The target is a PH domain-containing protein from Burkholderiaceae: MSREYRVAFLYHEPESRQLFERGVIVDYESTARIFIVAESEEEALTWCEAIAKEMLWRCNDDRSLDWKDLGYSCWIECDRALFGFFQHVKAGEMPNFDAMGTHAYLRWQDDQSKSTF

The starting design is a helical minibinder of 92 residues: SARERARQMLRESIAYAKESLEESDDPEDRAVLQKTLDLLQYLLANIDTADVQDLLRQMQEFYEKHKPYFRHYPHGRRLRRQFKVIWANLRQ

The site centres on a target loop that runs from Gly23 through hydrophobic Val24, Ile25 and Val26 to acidic Asp27 and Glu29. Target Leu10, Phe20, Thr31, Arg33, Trp75 and a loop carrying Asp79 extend the surface, which the binder meets with helices 3 and 4. All structures and binding effects described here come from computation rather than measurement. Each mutant is compared with the parent sequence, the best design up to that point.

Arg81Glu/Trp87Tyr improves predicted binding and becomes the parent sequence. On helix 4, Glu81 gives up the arginine's salt bridge to target Asp79 and rests against Leu82, removing a positive charge from beside target Arg33. Tyr87 covers the target loop from Gly23 to Val26 and keeps the backbone hydrogen bond to Gly23, though not to Val24. Relief of charge repulsion may contribute, but the replacements are not tested separately.

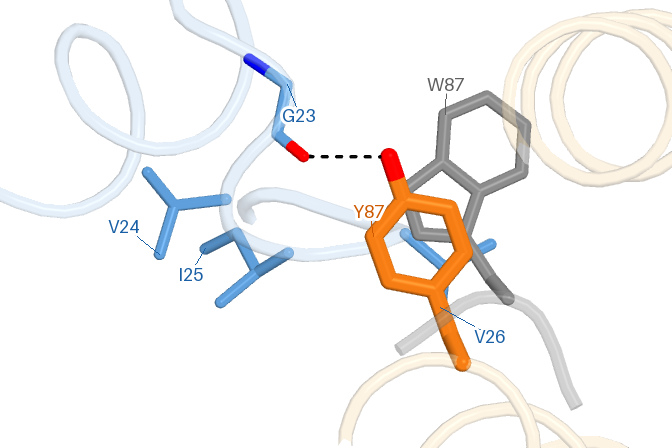
Trp87Tyr beside target Gly23 to Val26, with the old side chain gray, the new one orange and target residues blue. The close-ups each come from a single predicted structure, whose polar contacts are dashed; only those that persist from model to model count as bonds in the text.

Glu64Gly/Arg71Ala is predicted to bind worse. Both helix 3 positions lose steady contact: Glu64 no longer touches target Phe20, and Ala71 lacks the arginine's salt bridge to target Glu29, its backbone hydrogen bonds and its packing against Leu10 and Tyr72. These small residues probably leave too much surface uncovered.

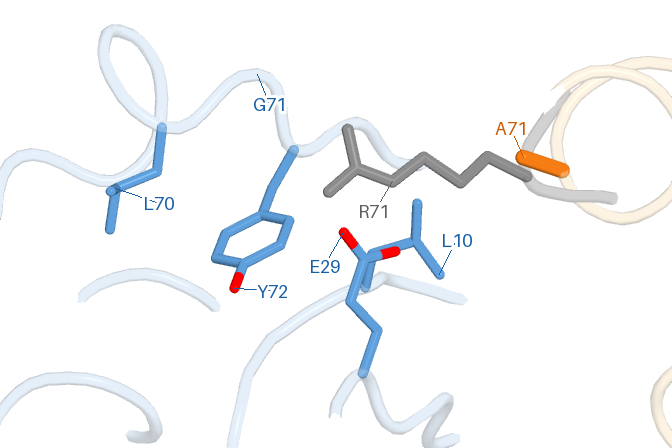
Arg71Ala with target Leu10, Glu29 and Leu70 to Tyr72.

Gln60Arg/His72Lys/Glu81Phe underperforms in silico. Arg60 still touches target Val26 but loses the glutamine's hydrogen bonds to the backbone of Phe20 and Ile25. Lys72 gives up only a marginal contact, and Phe81 stays against target Leu82, so position 60 is a plausible source of the decline.

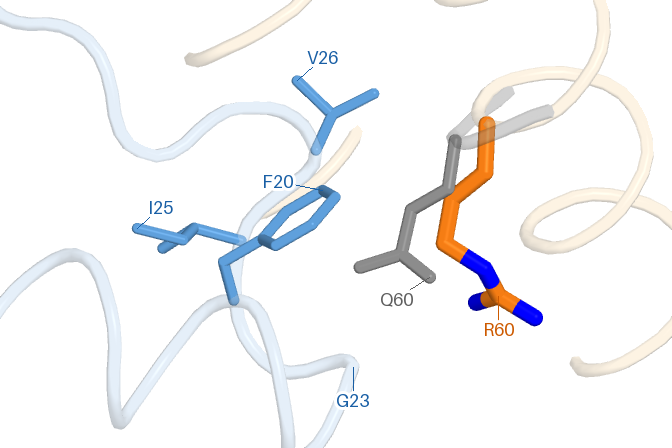
Gln60Arg with target Phe20, Gly23, Ile25 and Val26.

With Arg80Glu/Glu81Asp, predicted binding is greatly reduced, and no reliable bound arrangement emerges. In the parent sequence, Arg80 on helix 4 pairs with target Asp27 and hydrogen-bonds to Thr31 and the Glu29 backbone. Glutamate would face this acidic patch with a like charge and no donor group.

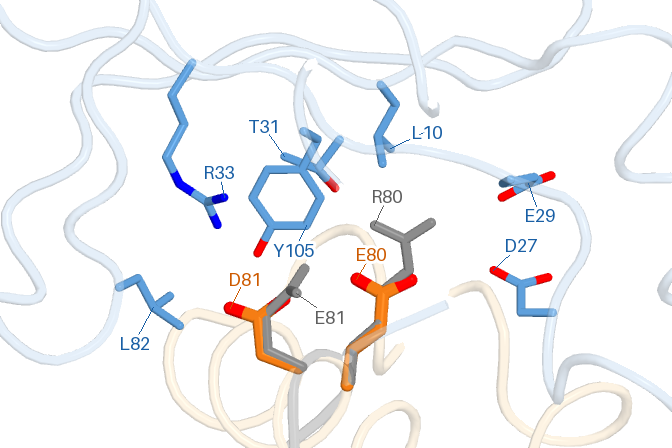
Arg80Glu/Glu81Asp overlaid on the parent pose, near target Asp27, Glu29, Thr31 and Arg33.

Leu39Phe/Tyr87Met ranks far lower and cannot be placed on the target with confidence. Methionine lacks the ring and hydroxyl that suit Tyr87 to the target loop around Gly23. Binder Leu39, on helix 2, has no stable target contact, so any effect there may be indirect.

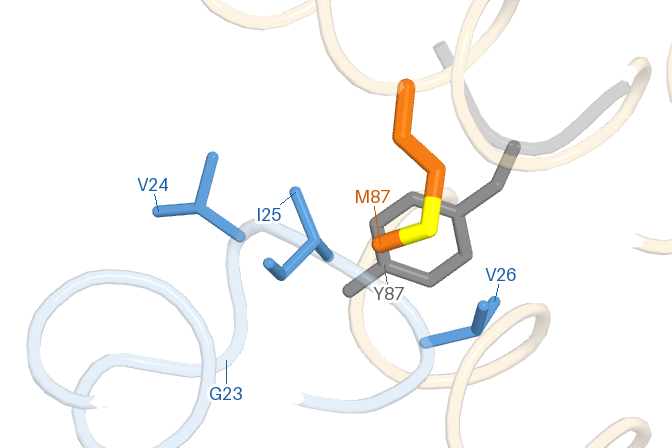
Tyr87Met beside target Gly23 to Val26.

Predicted binding also falls sharply for Arg77Trp/Arg80Ser, whose placement is uncertain. The parent's Arg77 lies against target Trp75, and tryptophan changes both shape and charge there. Serine at binder position 80 is uncharged and probably too short to span target Asp27, Glu29 and Thr31.

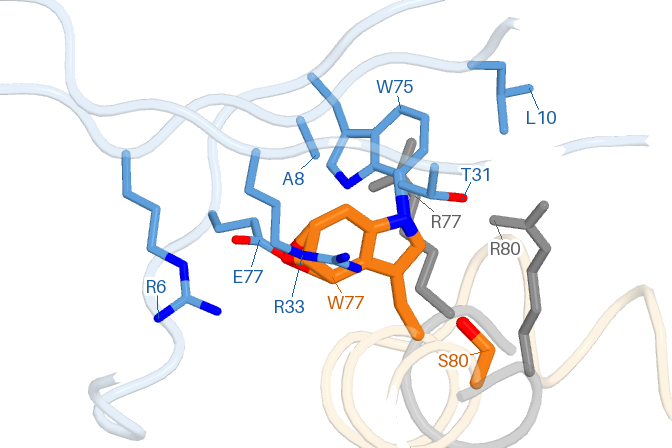
Arg77Trp/Arg80Ser near target Leu10, Thr31, Arg33 and Trp75.

Gln60Ile/Arg71Ile/Ala88Leu is predicted to bind much worse, with no dependable model of the complex. Isoleucine side chains cannot supply the hydrogen bonds that binder Gln60 and Arg71 make to the target backbone. Leu88 adds bulk at a binder position that has no steady contact in the parent.

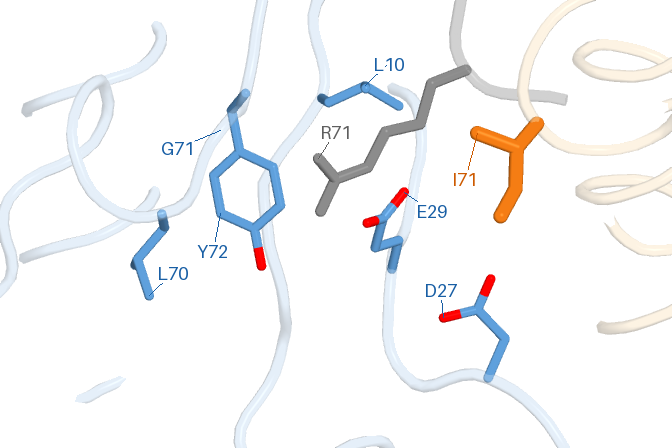
Arg71Ile with target Leu10, Asp27, Glu29 and Tyr72.

Gln60Leu/Lys67Tyr/Tyr87Gln underperforms by a wide margin in silico, and its binding mode is unresolved. It removes the hydrogen-bonding amide of binder Gln60, the charge that links Lys67 to target Asp27 and Glu29, and the aromatic ring of binder Tyr87. Any of these losses could matter.

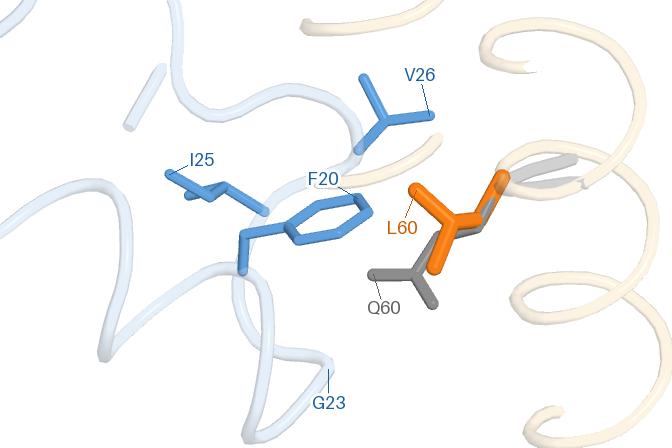
Gln60Leu overlaid on the parent pose, with target Phe20, Ile25 and Val26.

Glu64Tyr/Arg78Lys/Glu81Asp reduces predicted binding. Tyr64 loses contact with target Phe20, and Lys78, although still positive, keeps neither the arginine's salt bridge to target Asp79 nor its packing against Ala81. Binder Asp81 gains a salt bridge to target Arg33, which apparently does not compensate.

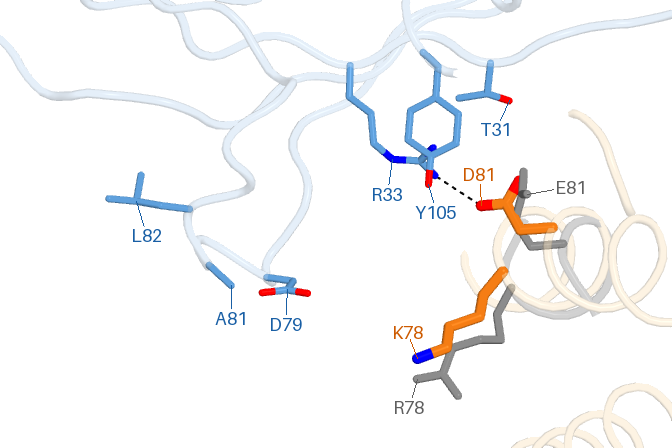
Arg78Lys/Glu81Asp with target Arg33, Asp79, Ala81 and Leu82.

Arg78Val/Glu81Pro ranks much lower. Val78 touches target Asp79 and Leu82 without a salt bridge, and Pro81 meets target Phe83. The binder shifts, and target Glu29 pairs with binder Arg80 in place of Lys67. Proline may distort helix 4, adding to the cost of the lost charge.

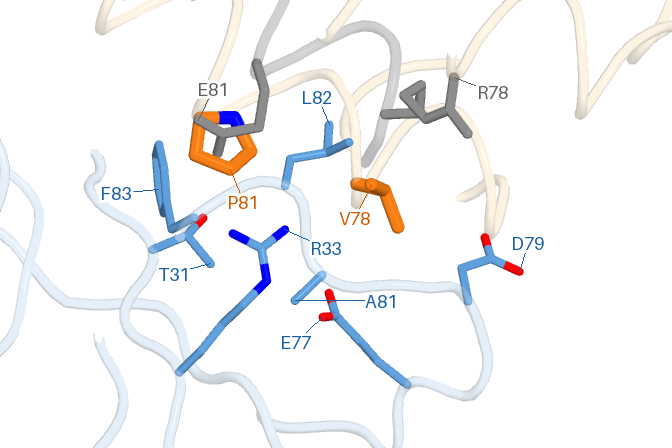
Arg78Val/Glu81Pro with target Asp79, Ala81, Leu82 and Phe83.

For Lys67Tyr/Arg77Lys, predicted binding is strongly reduced, leaving no trustworthy pose. Tyrosine cannot reproduce the salt bridges from binder Lys67 to target Asp27 and Glu29. Lysine at position 77 lacks the flat guanidinium group that may help arginine lie against target Trp75.

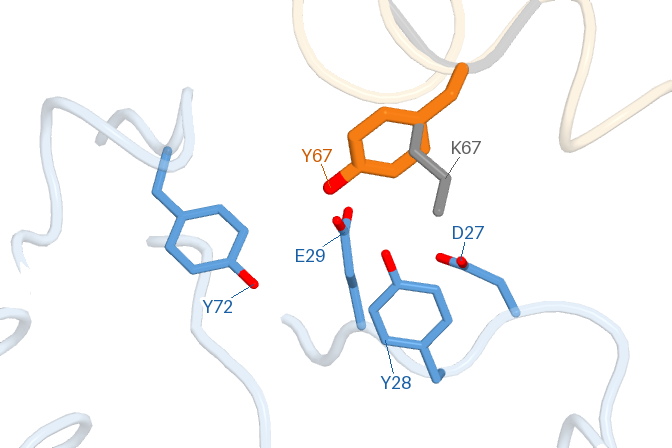
Lys67Tyr overlaid on the parent pose, with target Asp27, Tyr28, Glu29 and Tyr72.

Arg71His/Arg91Phe outperforms the parent sequence in silico, and both replacements are carried forward. His71 sits against target Leu10 and Glu29 without the former salt bridge or backbone hydrogen bonds. Phe91 lies over target Gly23 and Val24, giving up the hydrogen bond to Gly23, while binder Tyr63 gains one to target Glu29. Packing may make up for the lost polar contacts, though neither replacement can be credited alone.

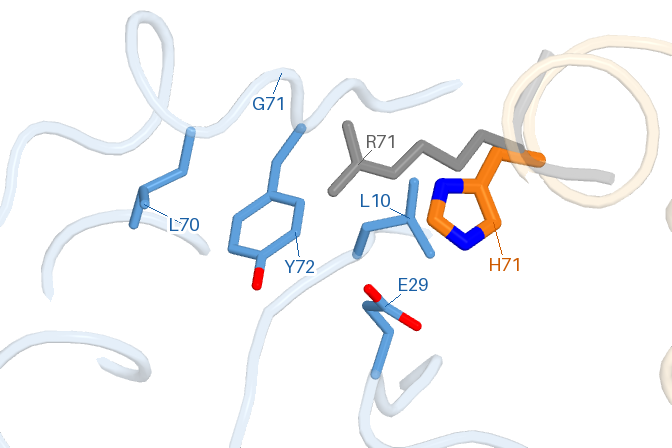
Arg71His with target Leu10, Glu29 and Leu70 to Tyr72.

Arg77Trp/Arg80Trp/Tyr87Gln ranks far below the new parent sequence and finds no convincing position on the target. Tryptophan offers bulk at position 80 but no charge to pair with target Asp27. The parent's contacts with target Trp75 and the Gly23 loop are also put at risk.

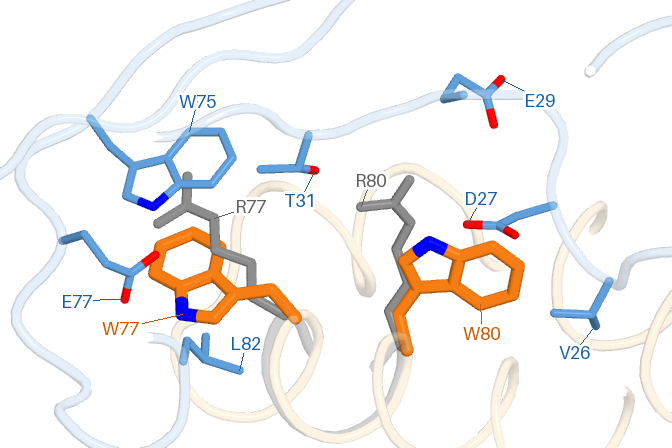
Arg77Trp/Arg80Trp overlaid on the parent pose, with target Asp27, Glu29, Thr31 and Trp75.

Tyr63Ile/Glu64Gln/Phe91Arg is predicted to bind better and becomes the parent sequence. Ile63 keeps the packing against target Val26 and Asp27 but drops the hydrogen bond to Glu29. Gln64 stays against target Phe20 and adds a hydrogen bond to Asp27, where a neutral amide plausibly fits better than an acid. The restored Arg91 again bonds to the target Gly23 backbone, so phenylalanine is not required there.

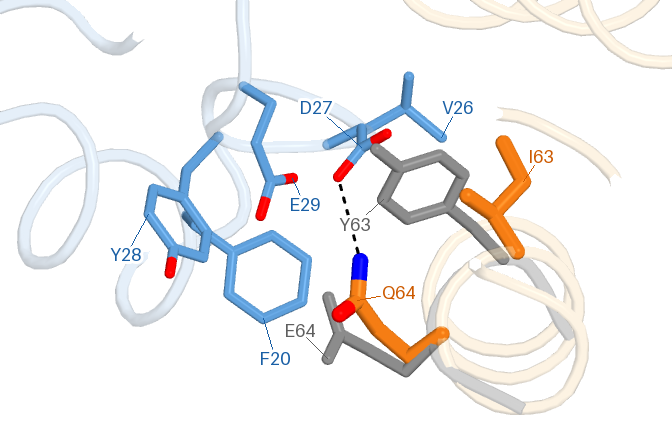
Tyr63Ile/Glu64Gln with target Phe20 and Val26 to Glu29.

Gln64Arg/Arg78Val/Tyr87Met greatly reduces predicted binding, and its contacts cannot be assigned reliably. It removes the amide bonded to target Asp27, the charge paired with target Asp79 and the ring over target Ile25 and Val26, so the cause may be spread across the interface.

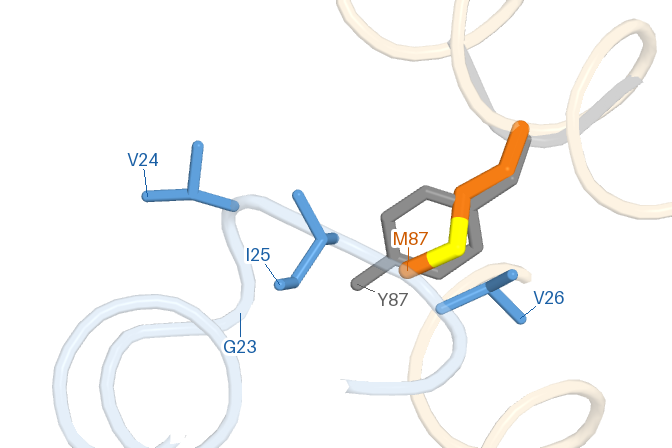
Tyr87Met overlaid on the parent pose, beside target Gly23 to Val26.

Arg78Ser/Lys84Ser is predicted to bind far worse. Ser78 holds target Asp79 by a hydrogen bond instead of a salt bridge, and Ser84 only grazes target Val26, against which the lysine rests. Binder Glu81 also loses target Leu82, suggesting that helix 4 needs long side chains to stay engaged.

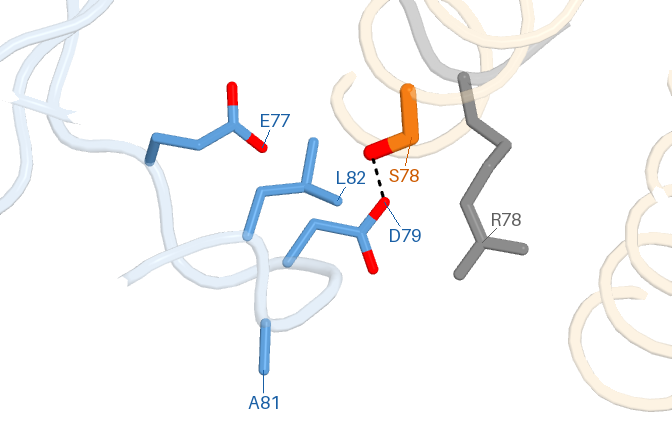
Arg78Ser with target Glu77, Asp79, Ala81 and Leu82.

The best design of the series carries Tyr63Ile/Glu64Gln/Arg71His/Arg81Glu/Trp87Tyr, has a confidently modelled interface and is predicted to bind far better than the start: SARERARQMLRESIAYAKESLEESDDPEDRAVLQKTLDLLQYLLANIDTADVQDLLRQMQEFIQKHKPYFHHYPHGRRLREQFKVIYANLRQ

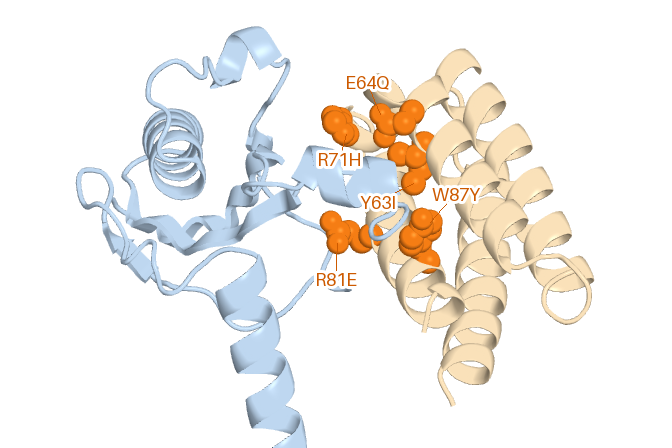
The whole final complex, with the target pale blue, the binder pale orange and side chains that differ from the start as orange spheres.

The predictions favor a binder that meets the target's acids with long, positive side chains: Lys67 at target Glu29, Arg80 at Asp27 and Arg78 at Asp79. Charge preference is local, since binder Glu81 pairs with target Arg33 in the best design. Around target Phe20 and the Gly23 to Asp27 loop, they favor hydrogen bonding combined with packing, supplied by binder Gln60, Gln64, Tyr87 and Arg91. Further packing comes from Ile63 and Lys84 on target Val26, His71 on target Leu10 and Arg77 on target Trp75.

Because every mutant combines replacements, these preferences remain inferences. The predictions argue against removing the positive charge at binder positions 67, 78 or 80, giving up glutamine at 60 or the aromatic ring at 87, cutting positions 64, 71 or 84 down to very small residues, and placing proline in helix 4.